Nanobody variants against the PhiH1 repressor-like protein

The target, the PhiH1 repressor-like protein from Halobacteria: MSAVYPVTREMRQPAEWMRSPADDRILELMHDEGNMTPRALSRDGDIPRIDISRDYAGDRCRELAKYGLLERLDRGLYRLTDFGEAYLEGDLDVSELEEVDDTMVDE

The starting nanobody: QVQLQESGGGLVQAGGSLRLSCAVSGITGAPIVMYWYRQAPGKQRELVAIITRRGSVLYADSAKGRFTISRDNTKNTVYLQMDNLKPEDTAVYYCNARRGGASYWGQGTQVTVSS

The two are predicted to dock like this:
Amino acid sequence: MSAVYPVTREMRQPAEWMRSPADDRILELMHDEGNMTPRALSRDGDIPRIDISRDYAGDRCRELAKYGLLERLDRGLYRLTDFGEAYLEGDLDVSELEEVDDTMVDE
Amino acid sequence: QVQLQESGGGLVQAGGSLRLSCAVSGITGAPIVMYWYRQAPGKQRELVAIITRRGSVLYADSAKGRFTISRDNTKNTVYLQMDNLKPEDTAVYYCNARRGGASYWGQGTQVTVSS
């Protein structure tokens, strides 16, 4: 058992801007399988993961990163942040986050 | 039972500094996500800063560059270092802990910044 264990989605505290169920599925996949690109998340990936378009996955990843739940890396890769993990654990109210436009998130 | 106790508030001149502490008791083991909020008279409570279990931090715009949240897991204590204080920072400051969807609050500590 890892130090982090996601709770059921009903115990999480999303913000109005989040899109159910796509955002939760994206965060859960990165928790379970590691860093991913929007293409790899989408139906266009080598292994179908989520039945969404590559473009929509990209939009959701950018929005999740804008509020600090994901971090954009090189070459379109995204990583789950500590805040993304806290959301999955039910310990973070995402509606209280502000847009992240600098390096306030732990680097 | 989980208890949070804030301390370190007081009266300070503008430009001064204070260090708030939040001691957490009644929790066994692992650190939790911790928050600082503040509430000025007649205003809504507002977020000041968040620190995660692993020490990642996030600050409200009003706190950026002046306040620093940190934690000492050996003492189950979270700190808020407040520098370059301004009269608009006058408020009751609360710490808040969350664990598995439950929310625990301290009683608050008054910070008053005179001009």
């Amino acid at each position: 058992m890892s130090a982090v264990y996601p709770v059921t989605r009903e115990m999480r505290q999303p913000a109005e801007w989040m899109r159910s169920p796509a955002d939760d599925r994206i965060l859960e996949l990165m928790h379970d399988e590691g860093n991913m690109t929007p293409r790899a998340l989408s139906r266009d990936g080598d292994i179908p993961r989520i039945d969404i378009s590559r473009d929509y996955a990209g939009d959701r990843c950018r929005e999740l990163a804008k509020y600090g739940l994901l971090e954009r890396l090189d070459r379109g890769l995204y990583r789950l942040t500590d805040f993304g993990e806290a959301y999955l654990e039910g310990d973070l109210d995402v509606s209280e986050l502000e847009e992240v436009d600098d390096t306030m998130v732990d680097e | 039972q989980v208890q949070l106790q804030e301390s370190g508030g007081g009266l300070v001149q503008a430009g001064g500094s204070l260090r708030l502490s939040c001691a957490v008791s009644g929790i066994t083991g692992a650190p939790i996500v911790m928050y600082w909020y503040r509430q000025a008279p007649g205003k809504q409570r507002e977020l000041v800063a968040i620190i995660t279990r692993r020490g990642s931090v996030l600050y409200a715009d009003s706190a950026k560059g002046r306040f620093t949240i940190s934690r000492d897991n050996t003492k189950n204590t979270v700190y808020l270092q407040m520098d370059n204080l301004k009269p608009e920072d006058t408020a009751v400051y609360y710490c808040n802990a969350r664990r598995g969807g439950a929310s625990y609050w301290g009683q608050g500590t008054q910070v008053t910044v005179s001009s």

The site is an acidic stretch of helix and loop. The binder's CDR2 gathers Ile50, Thr52, Ser56 and Leu58 around target Phe83, while its Arg53 pairs with target Glu89 and its Arg54 with target Asp82 and Glu85. CDR1 and CDR3 meet the target loop around Asp91, and binder Tyr37 and Arg98 reach target Glu96. Numbering is sequential along each chain and follows no antibody scheme. All structures and changes in binding here come from computation, not measurement.

1. What does Tyr35Gln + Arg53Lys + Gly100Pro do to the starting design, the first parent sequence? The variant ranks far lower. In the parent, binder Tyr35 and Gly100 hydrogen-bond to target Asp91, and Arg53 pairs with target Glu89. The variant cannot be placed reliably, so its contacts are unknown. Proline may distort CDR3, but no single mutation can be blamed.

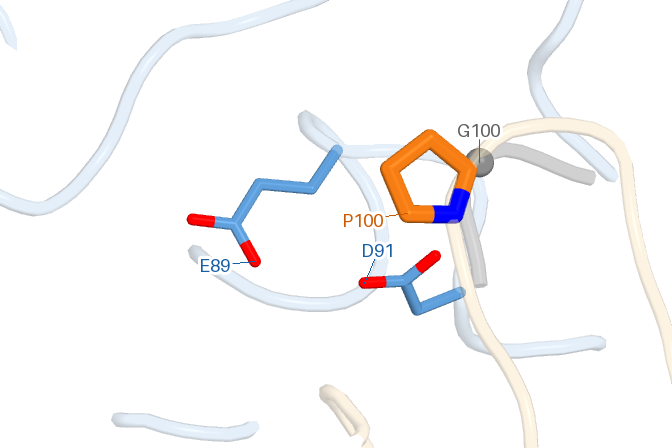
Gly100Pro overlaid on the parent's pose, with the old residue gray, the new one orange, and target Glu89 and Asp91 blue. Each close-up shows one of several predicted models, with close polar atoms joined by dashes; the text goes by what most predictions agree on, which may be fewer bonds.

2. How does Ile50Thr + Ser56Ala + Leu58Asp fare? The modelled interaction gets much weaker, and no dependable pose emerges. The original residues all rest against target Phe83, with Ser56 also hydrogen-bonding to target Asp82. Plausibly, the mutations uncover the aromatic ring while bringing a negative charge to an already acidic surface.

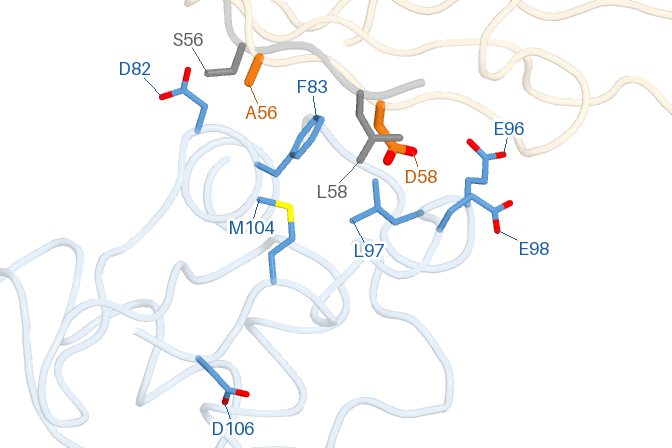
Ser56Ala and Leu58Asp, with target residues including Asp82, Phe83 and Glu98.

3. What follows from Pro31Leu + Leu58Arg + Ser103Ala? This variant ranks far higher and becomes the parent sequence. Binder Arg58 keeps leucine's contact with target Phe83 and adds hydrogen bonds to the backbone of target Tyr67 and Glu98. Elsewhere, binder Tyr35 and Arg98 engage target Asp93 and Ile50 reaches target Leu92, although Thr52 loses its bond to target Asp82 and Arg98 its packing against target Asp91. Positions 31 and 103 make no lasting contact, so arginine's long stem and polar tip are the likeliest explanation, though untested alone.

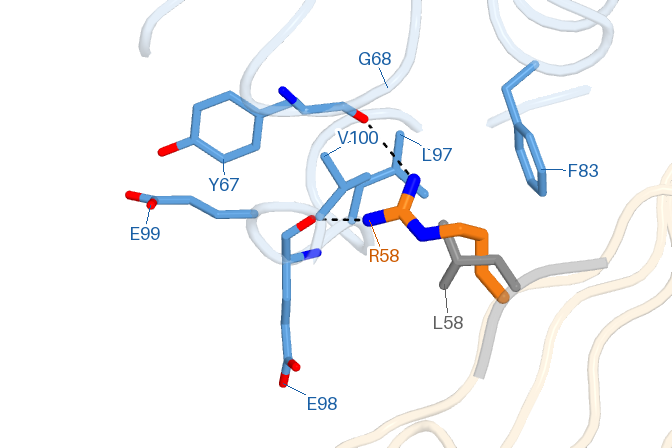
Leu58Arg, with target residues including Tyr67, Phe83 and Glu98.

4. Where does Tyr35Leu + Arg54Lys + Arg98Gly rank? It ranks lower than the new parent. Leu35 cannot make tyrosine's hydrogen bonds to the backbone of target Asp91 and Asp93. Lys54 keeps the salt bridge to target Glu85 but not to Asp82, and Gly98 gives up those to target Asp93 and Glu96. Binder Arg53 also parts from target Glu89, so lost charge pairing probably contributes.

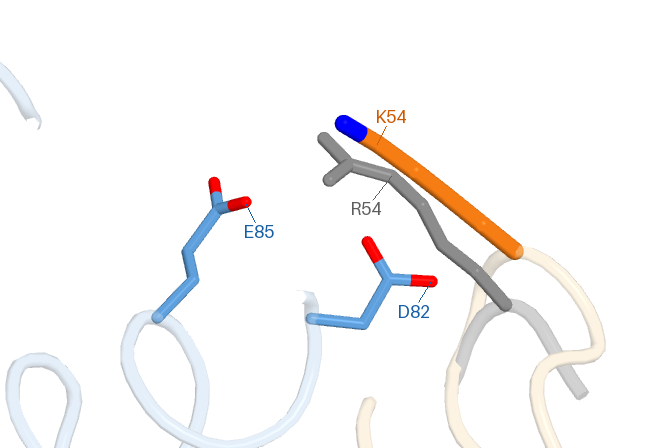
Arg54Lys beside target Asp82 and Glu85.

5. What is the effect of Tyr35His + Thr52Lys + Arg53His? It is predicted to be very harmful. No trustworthy pose shows what replaces the parent's contacts. Lysine may be too long for the place where Thr52 meets target Asp82 and Phe83, and a mostly neutral histidine would be a poor substitute for Arg53 opposite target Glu89.

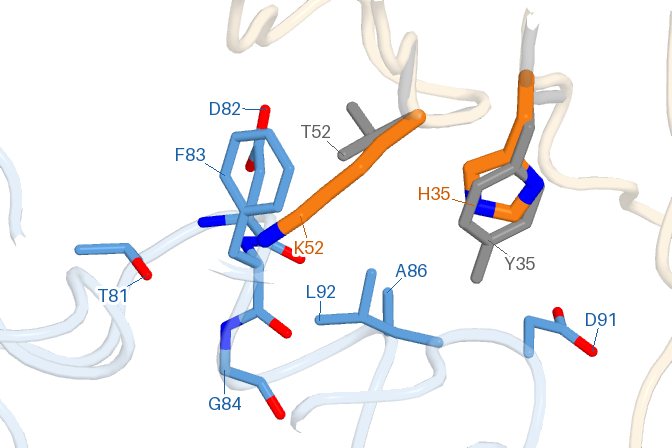
Thr52Lys and Tyr35His overlaid on the parent's pose, near target Asp82, Phe83 and Asp91.

6. How does Arg53Tyr + Ser56Lys + Arg58His compare with the parent sequence? It is far inferior by the score. Tyr53 loses the salt bridge to target Glu89, and Lys56 touches target Asp82 without serine's hydrogen bond. His58 lies against target Phe83 and Leu97 but lacks arginine's bonds to the backbone. A restored bond from binder Thr52 to target Asp82 apparently cannot compensate.

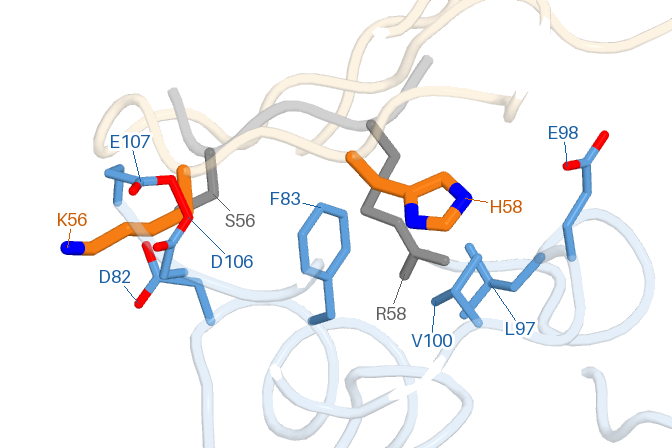
Arg58His and Ser56Lys, with target residues including Asp82, Phe83 and Leu97.

7. What happens with Tyr35Arg + Arg53Val + Gly100Ser? The modelled interaction weakens sharply. Arg35 still bonds to the target backbone at Asp91, but not at Asp93, and Val53 loses hold of target Glu89. The backbone at binder position 100 trades target Gln13 and Gly90 for Asp91. Net charge is unchanged, which suggests that the placement of charges matters.

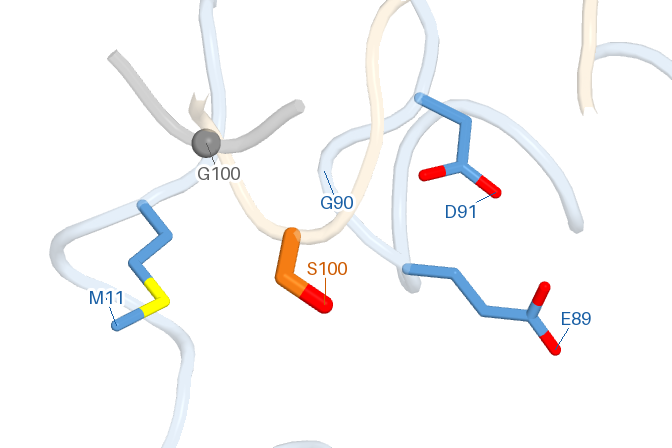
Gly100Ser with target Met11, Glu89, Gly90 and Asp91.

8. Does Thr52Ser + Val57Arg + Arg98Ser change the ranking? Yes, the variant ranks lower. Ser98 hydrogen-bonds to target Gln13 in place of arginine's salt bridges to target Asp93 and Glu96. Ser52 keeps contact with target Phe83 but not Asp82. Arg57 only grazes the target, so its charge probably does little to replace the one removed.

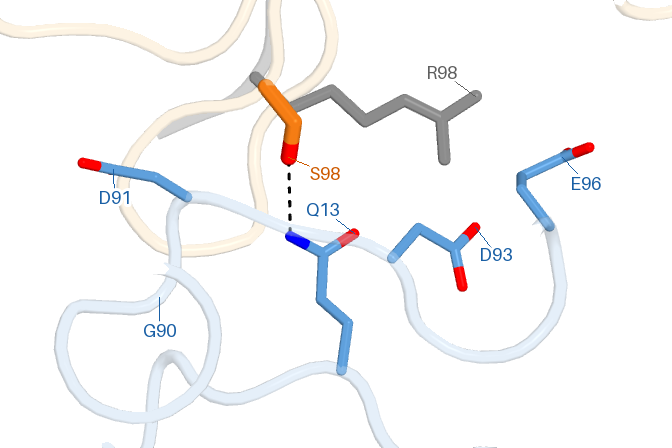
Arg98Ser, with target residues including Gln13, Asp93 and Glu96.

9. What is predicted for Val33Lys + Tyr35His + Arg98Asn? The variant falls far below the parent sequence and has no reliable placement. In the parent, these binder residues hold the target loop at Asp91, Asp93 and Glu96. Changing them together may release that side of the interface, although there are no new contacts to confirm this.

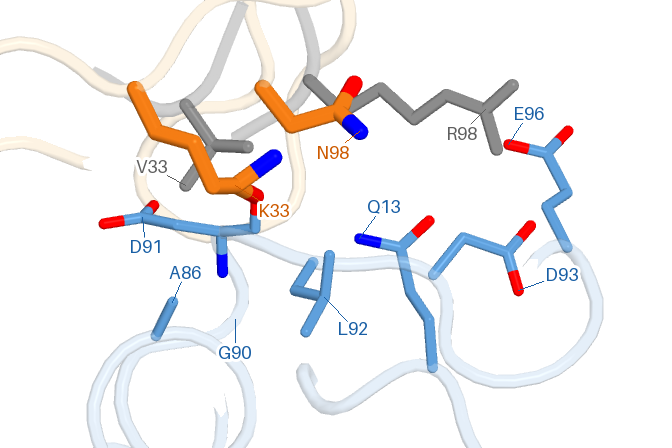
Arg98Asn and Val33Lys, with target residues including Asp91, Asp93 and Glu96.

10. How does the design respond to Ser56Lys + Arg58His + Gly101Ile? Its modelled interaction becomes much weaker. Lys56 retains the packing against target Asp82 and Phe83 but again lacks serine's hydrogen bond. His58 bonds to the target backbone at Glu98 but not Tyr67, and position 101 only brushes target Met11 either way. Packing alone appears insufficient here.

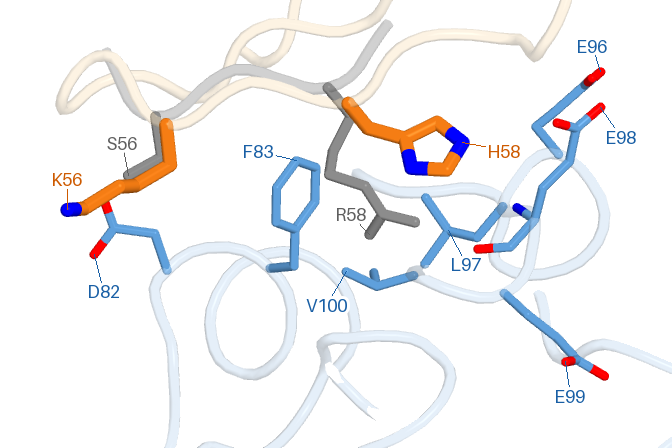
Arg58His and Ser56Lys, with target residues including Asp82, Phe83 and Glu98.

11. What comes of Arg53Lys + Val57Thr + Ala102Val? The set is predicted to be harmless, ranking about level with the parent, and is not carried forward. Lys53 preserves the salt bridge to target Glu89, suggesting that either positive side chain serves. Thr57, like valine, skims target Phae83, and binder position 102 has no consistent contact before or after.

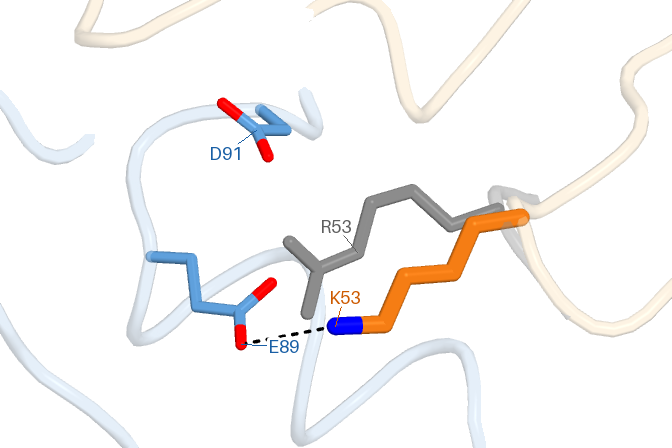
Arg53Lys beside target Glu89 and Asp91.

12. Where does Tyr35Arg + Ser56Arg + Arg58Ser stand? It is far inferior by the score, with no credible pose. Serine is presumably too short to reach the target backbone as Arg58 does, while arginine may crowd the place of Ser56 beside target Asp82. Extra positive charge is evidently no guarantee, even on an acidic site.

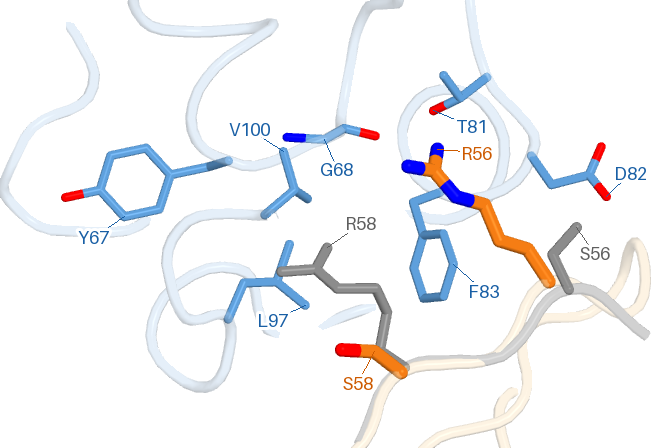
Ser56Arg and Arg58Ser overlaid on the parent's pose, near target Tyr67, Asp82 and Phe83.

13. What does Val33Tyr + Arg58Ile + Arg99Gln bring? The variant ranks much lower. Tyr33 adds contact with target Ala86 and a hydrogen bond to target Glu89. However, Ile58 keeps only the packing against target Phe83, Gln99 loses a salt bridge to target Asp91, and binder Tyr35 and Arg98 let go of target Asp93. These polar losses seem to outweigh the gains.

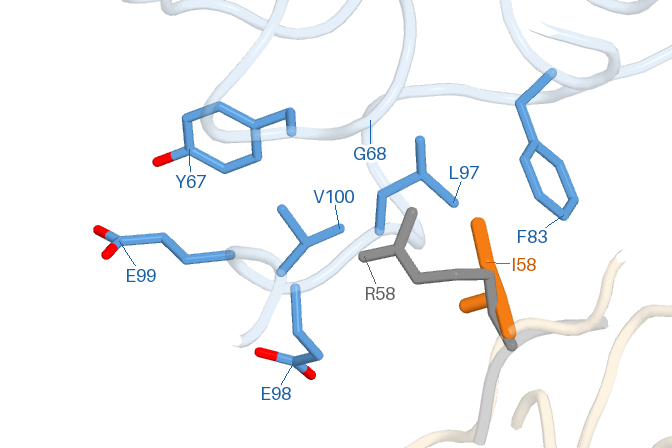
Arg58Ile, with target residues including Tyr67, Phe83 and Glu98.

14. How does Gly29Phe + Arg53Lys + Val57Thr perform? It is predicted to be helpful and becomes the parent sequence. Lys53 still pairs with target Glu89, Thr57 remains peripheral, and Phe29 makes no persistent contact. Binder Arg98 gains packing against target Asp91, while the binder's Tyr35, Ile50 and Arg54 lose, respectively, a hydrogen bond to target Asp93, contact with Leu92 and a salt bridge to Asp82. The contacts do not explain the gain. Comparison with variant 11 hints at an indirect effect of Phe29, but that variant also differs at position 102.

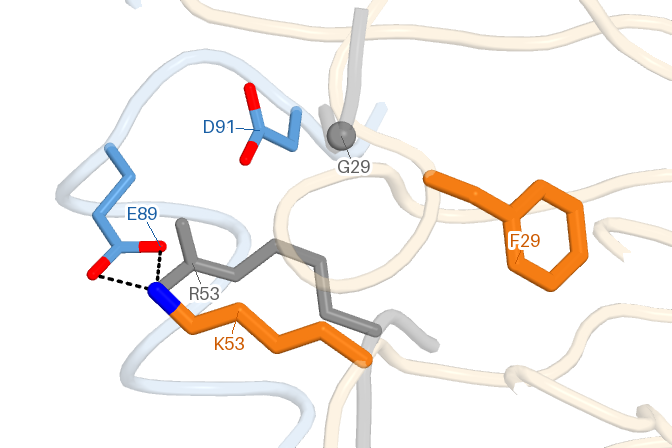
Arg53Lys and Gly29Phe, with target Glu89 and Asp91.

15. What results from Thr52Asn + Lys53Ile + Gly100Ala? The modelled interaction is far weaker than the new parent's. Ile53 cannot pair with target Glu89, and binder positions 52 and 56 stop packing against target Asp82. Ala100 adds a backbone bond to target Glu89, and the contacts lost in variant 14 return, yet these apparently fail to offset the losses in CDR2.

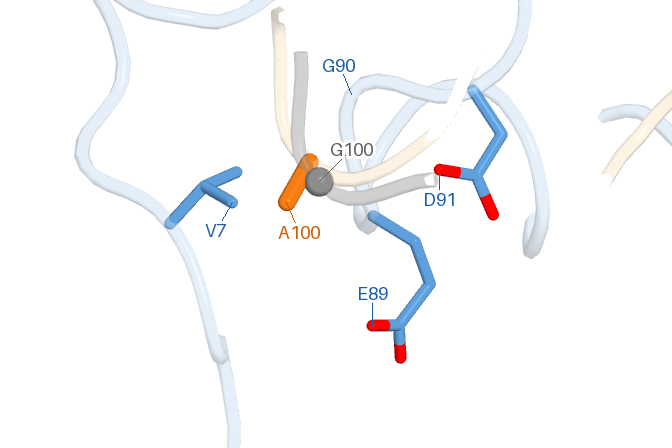
Gly100Ala with target Val7, Glu89, Gly90 and Asp91.

16. How does Val33Thr + Tyr35Trp + Arg58Tyr rank? It comes out far lower. Thr33 has less contact with target Asp91 than valine does, and Trp35 exchanges the hydrogen bond to that residue's backbone for packing against target Leu92, Asp93 and Glu96. Tyr58 bonds to the target backbone at Glu98 but misses Tyr67. Aromatic bulk seems a poor replacement for these hydrogen bonds.

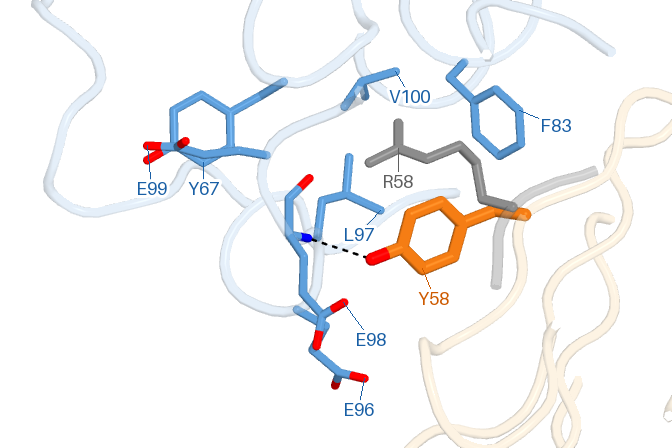
Arg58Tyr, with target residues including Tyr67, Phe83, Leu97 and Glu98.

17. What does Tyr35Phe + Arg98Tyr + Gly100Ser do? The combination is predicted to be very harmful. Without its hydroxyl, Phe35 rests on target Leu92 and cannot bond to target Asp91. Tyr98 lies against target Gln13, Asp91 and Asp93 but forfeits the salt bridge to Glu96, and Ser100 loses the backbone bond to target Asp91. This loop probably needs polar partners.

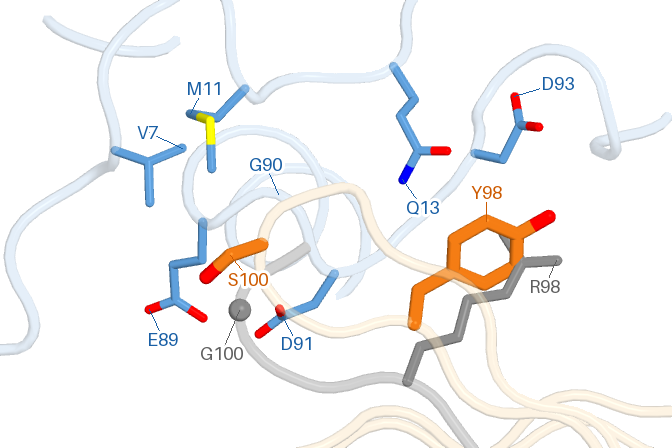
Arg98Tyr and Gly100Ser, with target residues including Gln13, Asp91 and Asp93.

18. What is the outcome of Val33Ser + Ile50Thr + Arg58Phe? By the score it is far inferior, and its pose is too uncertain to read. The smaller, polar side chains may loosen the packing of Val33 against target Asp91 and of Ile50 against target Phe83. Phenylalanine also has no side-chain donor to replace the hydrogen bonds of Arg58.

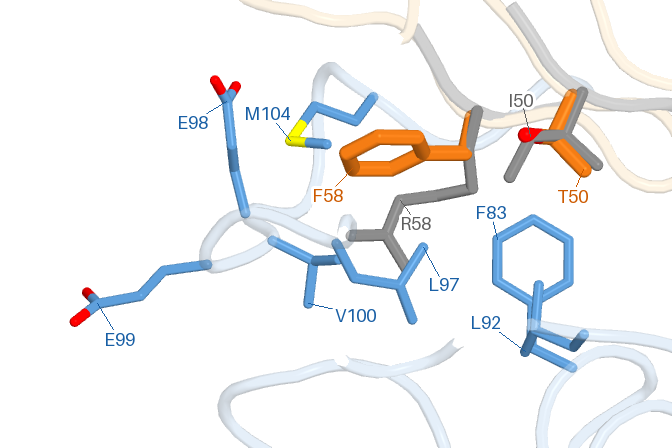
Arg58Phe and Ile50Thr, with target residues including Phe83, Leu92 and Glu98.

The best design overall is variant 14, which carries Gly29Phe + Pro31Leu + Arg53Lys + Val57Thr + Leu58Arg + Ser103Ala. It ranks far higher than the start, and its interface is predicted with confidence.

Its sequence: QVQLQESGGGLVQAGGSLRLSCAVSGITFALIVMYWYRQAPGKQRELVAIITKRGSTRYADSAKGRFTISRDNTKNTVYLQMDNLKPEDTAVYYCNARRGGAAYWGQGTQVTVSS

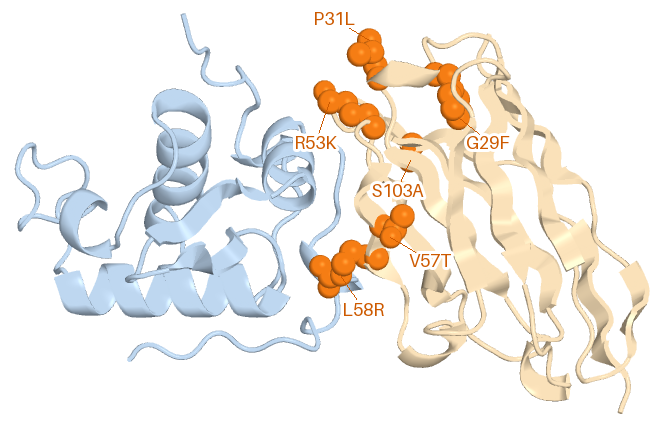
The whole final complex, with the target pale blue, the binder pale orange, and side chains that differ from the start as orange spheres.

The predictions favor a binder that covers target Phe83 and offers well-placed polar partners to the surrounding carboxylates and backbone. Because mutations come in groups, the preference at each position is an inference. The clearest is arginine at binder position 58, which lies against target Phe83 and Val100 while bonding to the backbone of target Tyr67 and Glu98. Beside it, the favored binder residues are hydrophobic Ile50 and the small hydroxyl-bearing Thr52 and Ser56.

Positive side chains are favored where they have a partner: lysine or arginine at 53 for target Glu89, Arg54 for target Glu85, and Arg98 for target Glu96, which also accepts a hydrogen bond from the unvaried binder Tyr37. Around target Asp91, the preferred binder residues are compact Val33, Tyr35 with its hydroxyl, and flexible Gly100. The predictions argue against removing the charge at 53 or 98, placing long side chains at 52 or 56, and trading the hydrogen bonds at 35 or 58 for packing alone.